# A Small Helical Binder on the Surface of a VapC-Family Toxin

The surface covered here belongs to a type II toxin-antitoxin system VapC family toxin from Acetobacteraceae, a chain that may be one domain of the full protein. It is built mostly from helices, and its character changes from place to place: leucines and alanines make greasy ground, a cluster of arginines adds positive charge, and short loops expose backbone that can form hydrogen bonds. The binder is a minibinder of three helices joined by loops.

The structures and the binding outcomes described below all came from a structure prediction model; none was measured in a laboratory.

Target sequence: MYLLSTQATLDAAAGMSGRLATVEAADIHLSVISAARAKSEISQSKGASDYLRNLRRLVSLVKSHGHLIPVDETVADRWAELLSTDLQVTENGLNVALDDDNRLVVATALVFNLILLEAPQPYHGTLSLSALAL

Starting binder sequence: SERRRREEAERRAEERDRASERLLASGEARNITLGEFFERVFDPPSDAELSQFPSFSDFLAWKREQERQ

In the starting model, the binder's first helix ran beside the target's arginines, with Asp17 forming a salt bridge to target Arg56 and Arg57. The loop after it and the start of the second helix bonded to the target's backbone around Ala21, Val23 and Ala25. Binder Phe37 and Phe38 pointed into greasy ground, and Asp43, in the next loop, paired with target Arg53 and Arg57. This was the first working design.

## The first turn and the second helix

The first mutant, T33S/F37L, was predicted to diminish binding. Binder Thr33 sits in the loop before the second helix, where its side chain bonded to the backbone of target Ala21 and its methyl group gave it some grease to rest on Thr22. Serine kept the bond but lost the Thr22 contact. On the second helix, Phe37 had lain against target Arg57 and Leu61; leucine reached only Leu61. The likely reason is lost packing, though the two changes cannot be separated. The working design stayed as it was.

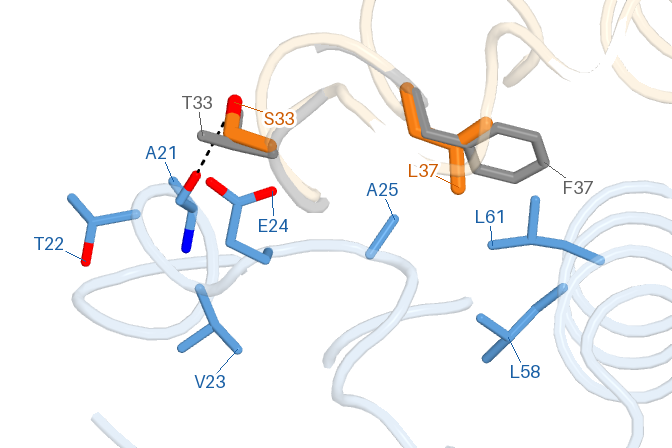
Changes T33S and F37L, with the old side chains in gray, the new ones in orange and target residues Ala21, Thr22, Val23, Glu24, Ala25, Leu58 and Leu61 in blue. These views use one predicted model apiece and draw its polar contacts as dashes; the description keeps to bonds found in a majority of the models.

The mutant A13W/R16I/L34F was also predicted to diminish binding. At the start of the second helix, Phe34 touched more of the target than Leu34 had, adding Ala12, Ser17, Leu58 and Leu61 among others. Elsewhere there were losses: on the first helix, Trp13 still met target Arg53 but no longer made its backbone bond to Arg57, and the neighboring Phe38 lost Ser17. Ile16 still lay on Arg57. Perhaps the bulkier side chains disturbed their surroundings; at any rate, more contact at one position did not rescue the whole. None of the changes was kept.

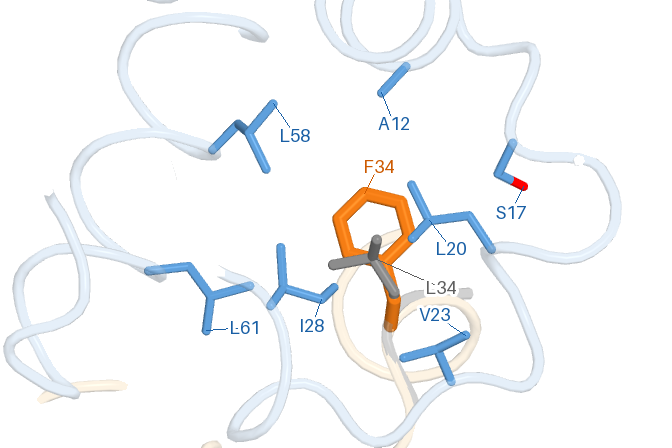
Change L34F on the second helix, shown with target residues Ala12, Ser17, Leu20, Val23, Ile28, Leu58 and Leu61.

## The end of the first helix and the ring at position 37

The mutant L24D/N31V/F37W was predicted to diminish binding, and the working design again went forward unchanged. Leu24, near the end of the binder's first helix, had rested on target Ser60, Leu61 and Ser64, while Asn31 in the following loop had only grazed Glu24. The model could not place this mutant reliably, so its new contacts are unknown. An acid in place of Leu24 would plausibly be unwelcome beside target Leu61, but the larger ring at position 37 may have mattered too.

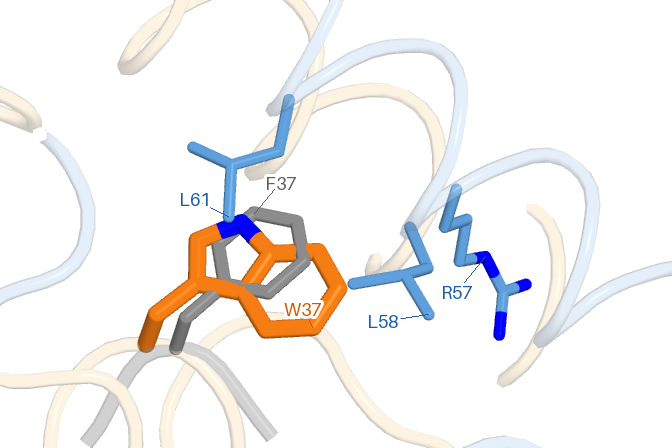
Change F37W, shown with target residues Arg57, Leu58 and Leu61.

With L24V/F37Q/F42T, the prediction was a large loss: the mutant was expected to diminish binding severely. All three positions had supplied greasy contact. Leu24 and Phe37 lay around target Leu61, and Phe42, in the loop after the second helix, covered Asn54. The replacements were smaller or more polar, which probably cost packing, but no trustworthy pose was available to show where. The working design was retained.

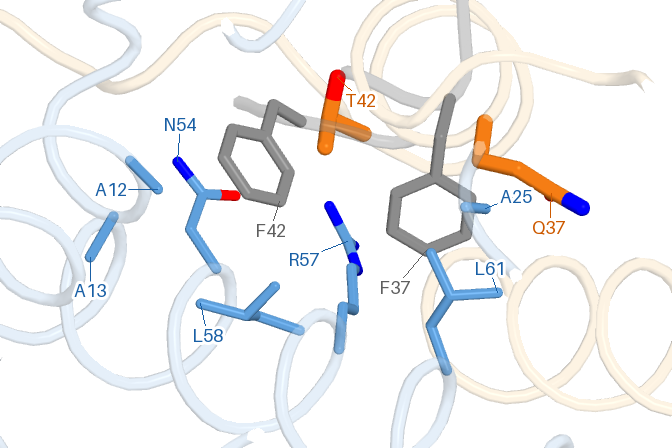
Changes F42T and F37Q, shown with target residues Ala12, Ala13, Ala25, Asn54, Arg57, Leu58 and Leu61.

## The long loop and its flanking helices

The mutant F53E/A61G was predicted to diminish binding strongly. Phe53 lies in the loop leading to the third helix and Ala61 within that helix, yet neither had a steady contact with the target. Lost contacts therefore do not explain the result, and the mutant's own pose was too uncertain to help. One possibility is that the changes upset the binder's own fold. Both were dropped.

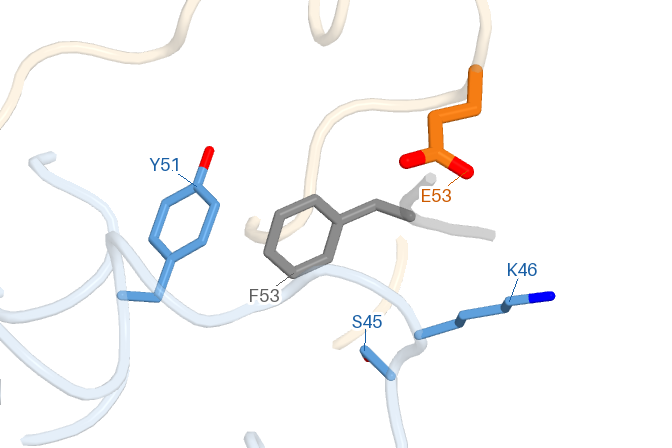
Change F53E, laid onto the earlier design's pose, with target residues Ser45, Lys46 and Tyr51.

F37I/F42L, which exchanged two aromatic rings for branched greasy side chains, was likewise predicted to diminish binding by a wide margin. Phe37 had touched target Arg57 and Leu61, and Phe42 had touched Asn54. Since isoleucine and leucine are both hydrophobic, grease alone was apparently not enough; the size and flatness of the rings may count. The pose was unreliable, so this remains a guess, and the working design did not change.

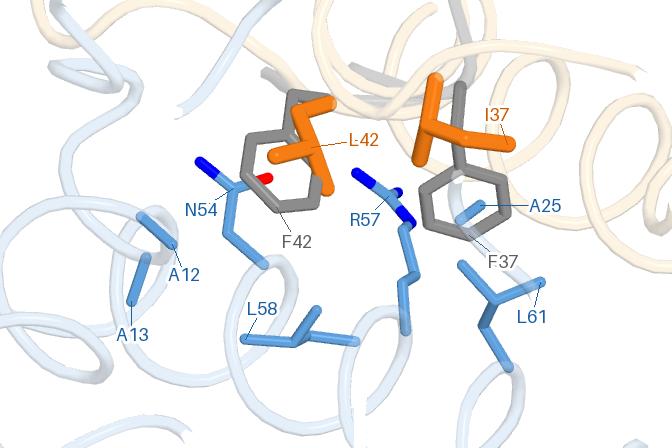
Changes F42L and F37I, shown with target residues Ala12, Ala13, Ala25, Asn54, Arg57, Leu58 and Leu61.

The mutant S20L/F38Q was predicted to boost binding greatly, and both changes were carried forward. On the first helix, Ser20 had only brushed target Arg57, whereas Leu20 lay firmly against it. On the second, Phe38 had covered target Ala12 and Ser17; the side chain of Gln38 instead formed hydrogen bonds to the backbone of Ala12 and to Ser17. Phe42 also gained contact with target Ala13. A polar side chain seems able to suit this spot because it has polar partners there, but the share owed to each change is unknown.

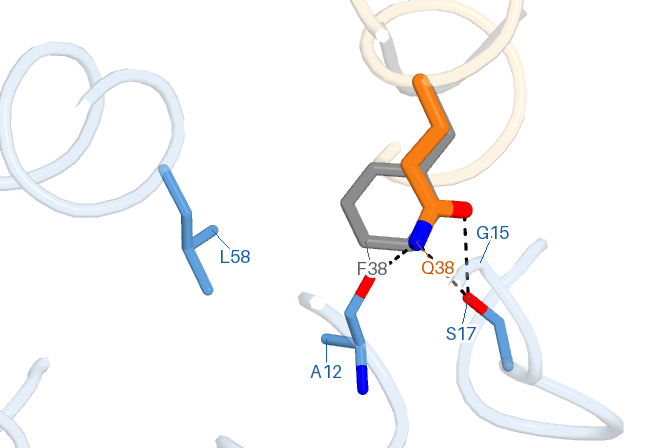
Change F38Q, shown with target residues Ala12, Gly15, Ser17 and Leu58.

## The first helix beside the arginines

The mutant L20R/E67G, built on that new working design, was predicted to diminish binding. Arg20 still lay on target Arg57 and gained a hydrogen bond to Ser60, but its positive charge now sat close to those of Arg56 and Arg57. That repulsion is a reasonable suspect. Glu67, near the end of the third helix, had no steady target contact before the change, and Gly67 had none after it. Neither change was kept.

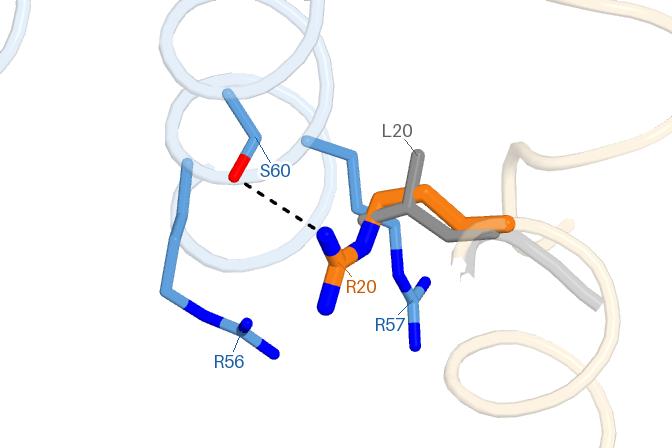
Change L20R, shown with target residues Arg56, Arg57 and Ser60.

## The loops at either end of the second helix

The mutant A29S/P44E/A61R was predicted to boost binding, and all three changes joined the working design. In the loop after the first helix, Ser29 formed a hydrogen bond to target His65, which alanine's side chain could not do. Arg61, on the third helix, formed one to Asn92. Glu44, in the loop after the second helix, merely skimmed Asp50, as Pro44 had. Nearby, Asp47 gained a bond to Tyr51. New polar contacts may account for the gain, though not which change mattered most.

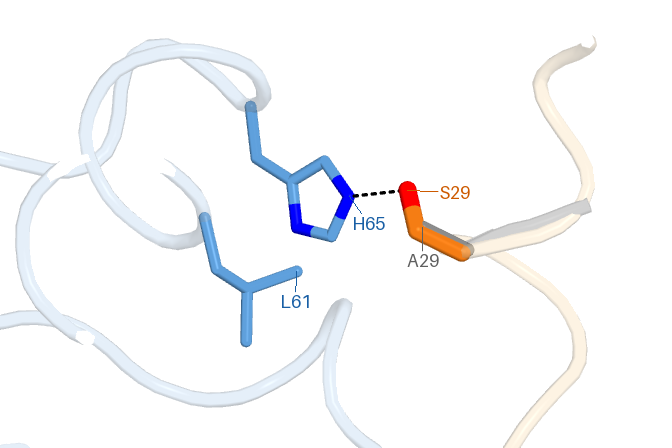
Change A29S, shown with target residues Leu61 and His65.

For L20M/E44K, predicted binding was essentially unchanged, so the working design was left alone. Met20, another greasy side chain, stayed on target Arg57 and also reached Ser60. Lys44 had no steady contact. Some contacts elsewhere disappeared, including the bond from Asp47 to Tyr51, so small gains and losses may have balanced.

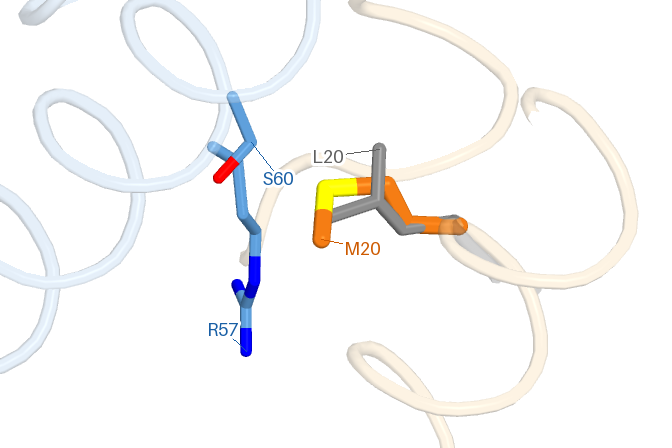
Change L20M, shown with target residues Arg57 and Ser60.

The mutant R30N/F37N was predicted to diminish binding severely. Arg30, in the loop after the first helix, had rested on target His65, and Phe37 had covered Arg57, Leu58 and Leu61. Asparagine is smaller than either and more polar than phenylalanine, a poor match for the two leucines. With no dependable pose, the damage cannot be divided between the positions. The working design held.

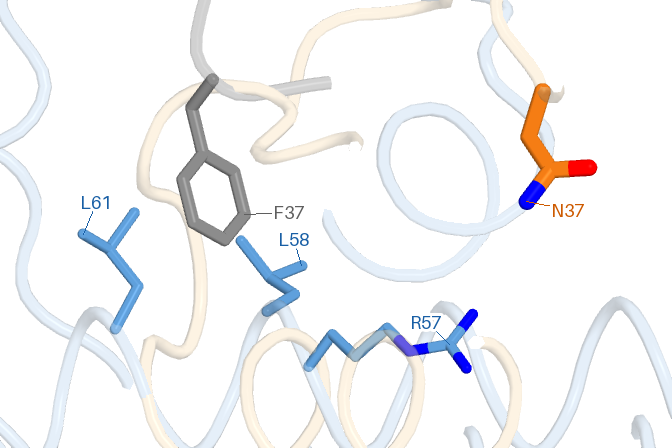
Change F37N, laid onto the earlier design's pose, with target residues Arg57, Leu58 and Leu61.

Next came A48P/S51P, two prolines in the long loop before the third helix. It was predicted to boost binding, and both were carried forward. Neither proline made a steady contact with the target. Around them, though, Leu50 now lay on target Met16 and Tyr51, and Phe56 reached Leu10, while a few other contacts were lost. Proline restricts a backbone, so the loop may have been held in a more favorable shape, but the contacts do not prove it.

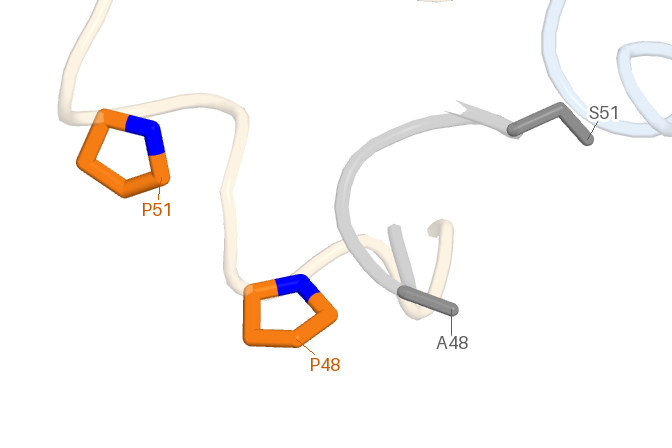
Changes S51P and A48P, with the old binder laid onto the new pose; no target residue is close enough to be drawn.

## The third helix

The mutant F37E/L60R was predicted to diminish binding by a large amount. Leu60, on the third helix, had rested on target Glu41 and Ile42, while Phe37 kept its place over Arg57, Leu58 and Leu61. Both changes put a charge where a greasy side chain had been, which probably suited the neighboring leucines and isoleucine badly. The pose was too uncertain to confirm this, and the working design was unchanged.

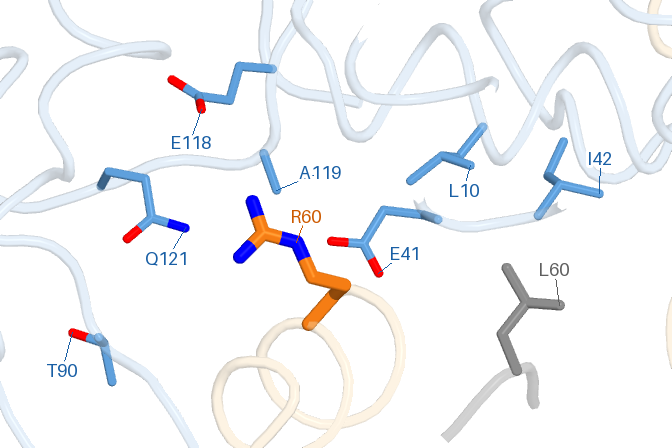
Change L60R, laid onto the earlier design's pose, with target residues Leu10, Glu41, Ile42, Thr90, Glu118, Ala119 and Gln121.

N31T/E67D was predicted to diminish binding. By this stage Glu67 had become a real contact: its side chain bonded to target Ser45 and to the backbone of Lys46. Asp67 carries the same charge on a shorter side chain, and it made no steady contact, so reach is the probable issue. Position 31 had little contact either way. Phe56 and Ser57 also lost contacts, and neither change was kept.

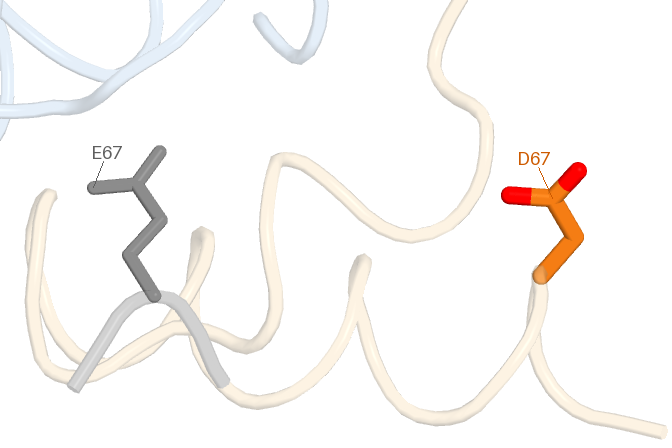
Change E67D, with the old binder laid onto the new pose; no target residue is close enough to be drawn.

The mutant P45S/L50Y/K63R was predicted to diminish binding. In the long loop, Pro45 had lain on target Tyr51 and Leu50 on Met16 and Tyr51; Ser45 and Tyr50 managed only glancing touches. On the third helix, Arg63 swapped Lys63's contact with Gly47 for packing and a backbone bond at Lys46. That gain evidently did not offset the loss of greasy contact in the loop, if that was the cause. The working design stood.

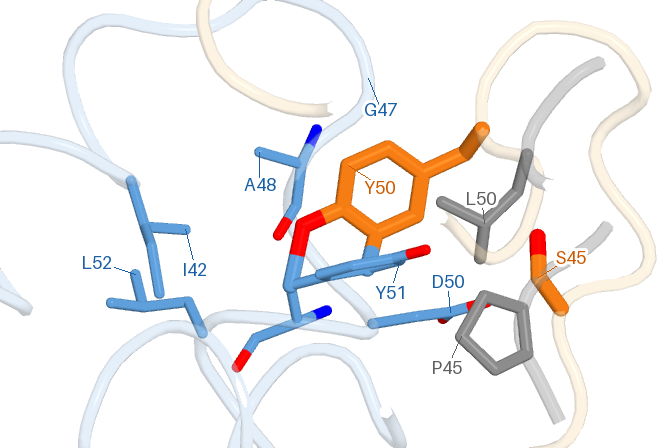
Changes L50Y and P45S, with the old binder laid onto the new pose and target residues Ile42, Gly47, Ala48, Asp50, Tyr51 and Leu52.

S29Y/R30D/R64V was another mutant predicted to diminish binding. Tyr29 covered target Leu61, Ser64 and His65 but gave up serine's hydrogen bond to His65, which Asp30 now made instead. Val64, on the third helix, could not replace Arg64's salt bridge and hydrogen bond with Glu41. Leu24 lost all its listed contacts as well. Loss of the charge pairing is a plausible cause, but not an isolated one. All three changes were set aside.

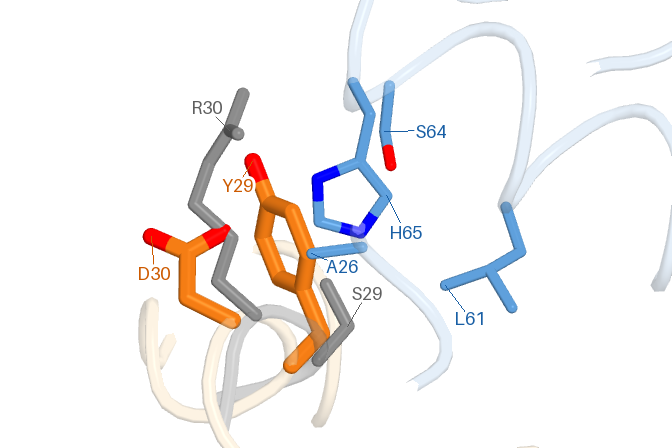
Changes S29Y and R30D, shown with target residues Ala26, Leu61, Ser64 and His65.

## The finished interface

The overall best was therefore the working design carrying S20L, F38Q, A29S, P44E, A61R, A48P and S51P. It was predicted to bind far better than the starting binder, and its modelled interface was a confident one.

Final binder sequence: SERRRREEAERRAEERDRALERLLASGESRNITLGEFQERVFDEPSDPELPQFPSFSDFLRWKREQERQ

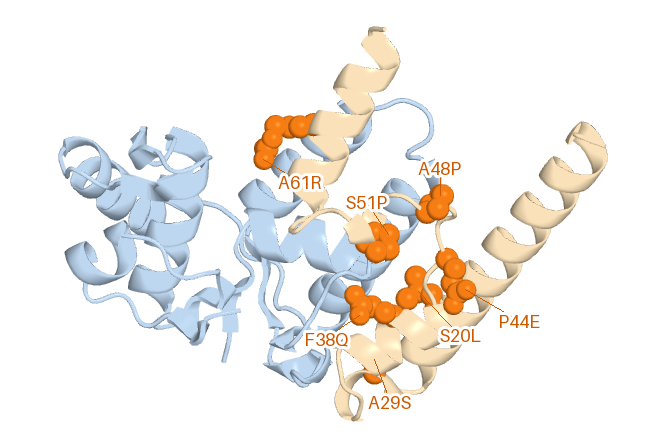
The whole final complex, with the target in pale blue, the binder in pale orange and the side chains that differ from the start as orange spheres.

## What this target wants from a binder

The predictions favor a greasy center. Phenylalanine at binder position 37 covers target Arg57, Leu58 and Leu61, and every replacement tried, whether greasy, aromatic, polar or acidic, accompanied a predicted loss. Other changes were always present, so the case is strong but not clean. Leu24, Phe42 and Leu60 also seem worth keeping, with more doubt, because each was changed only alongside Phe37.

Beside target Arg56 and Arg57, the predictions favor an uncharged, greasy side chain at position 20, where leucine and methionine looked equivalent, and an acid such as Asp17 nearby. Added positive charge is best avoided there. Position 38 accepts glutamine, which can bond to target Ala12 and Ser17.

In the loops, Thr33 and Ser29 offer small side chains that form hydrogen bonds, while Pro45 and Leu50 supply grease for target Tyr51. Prolines at 48 and 51 were favored as a pair without touching the target. On the third helix, Arg64 suits target Glu41, and Glu67 has the reach for Ser45 and Lys46 that aspartate lacked. Above all, a new contact is not an improvement by itself: several mutants gained one and were still predicted to bind less well.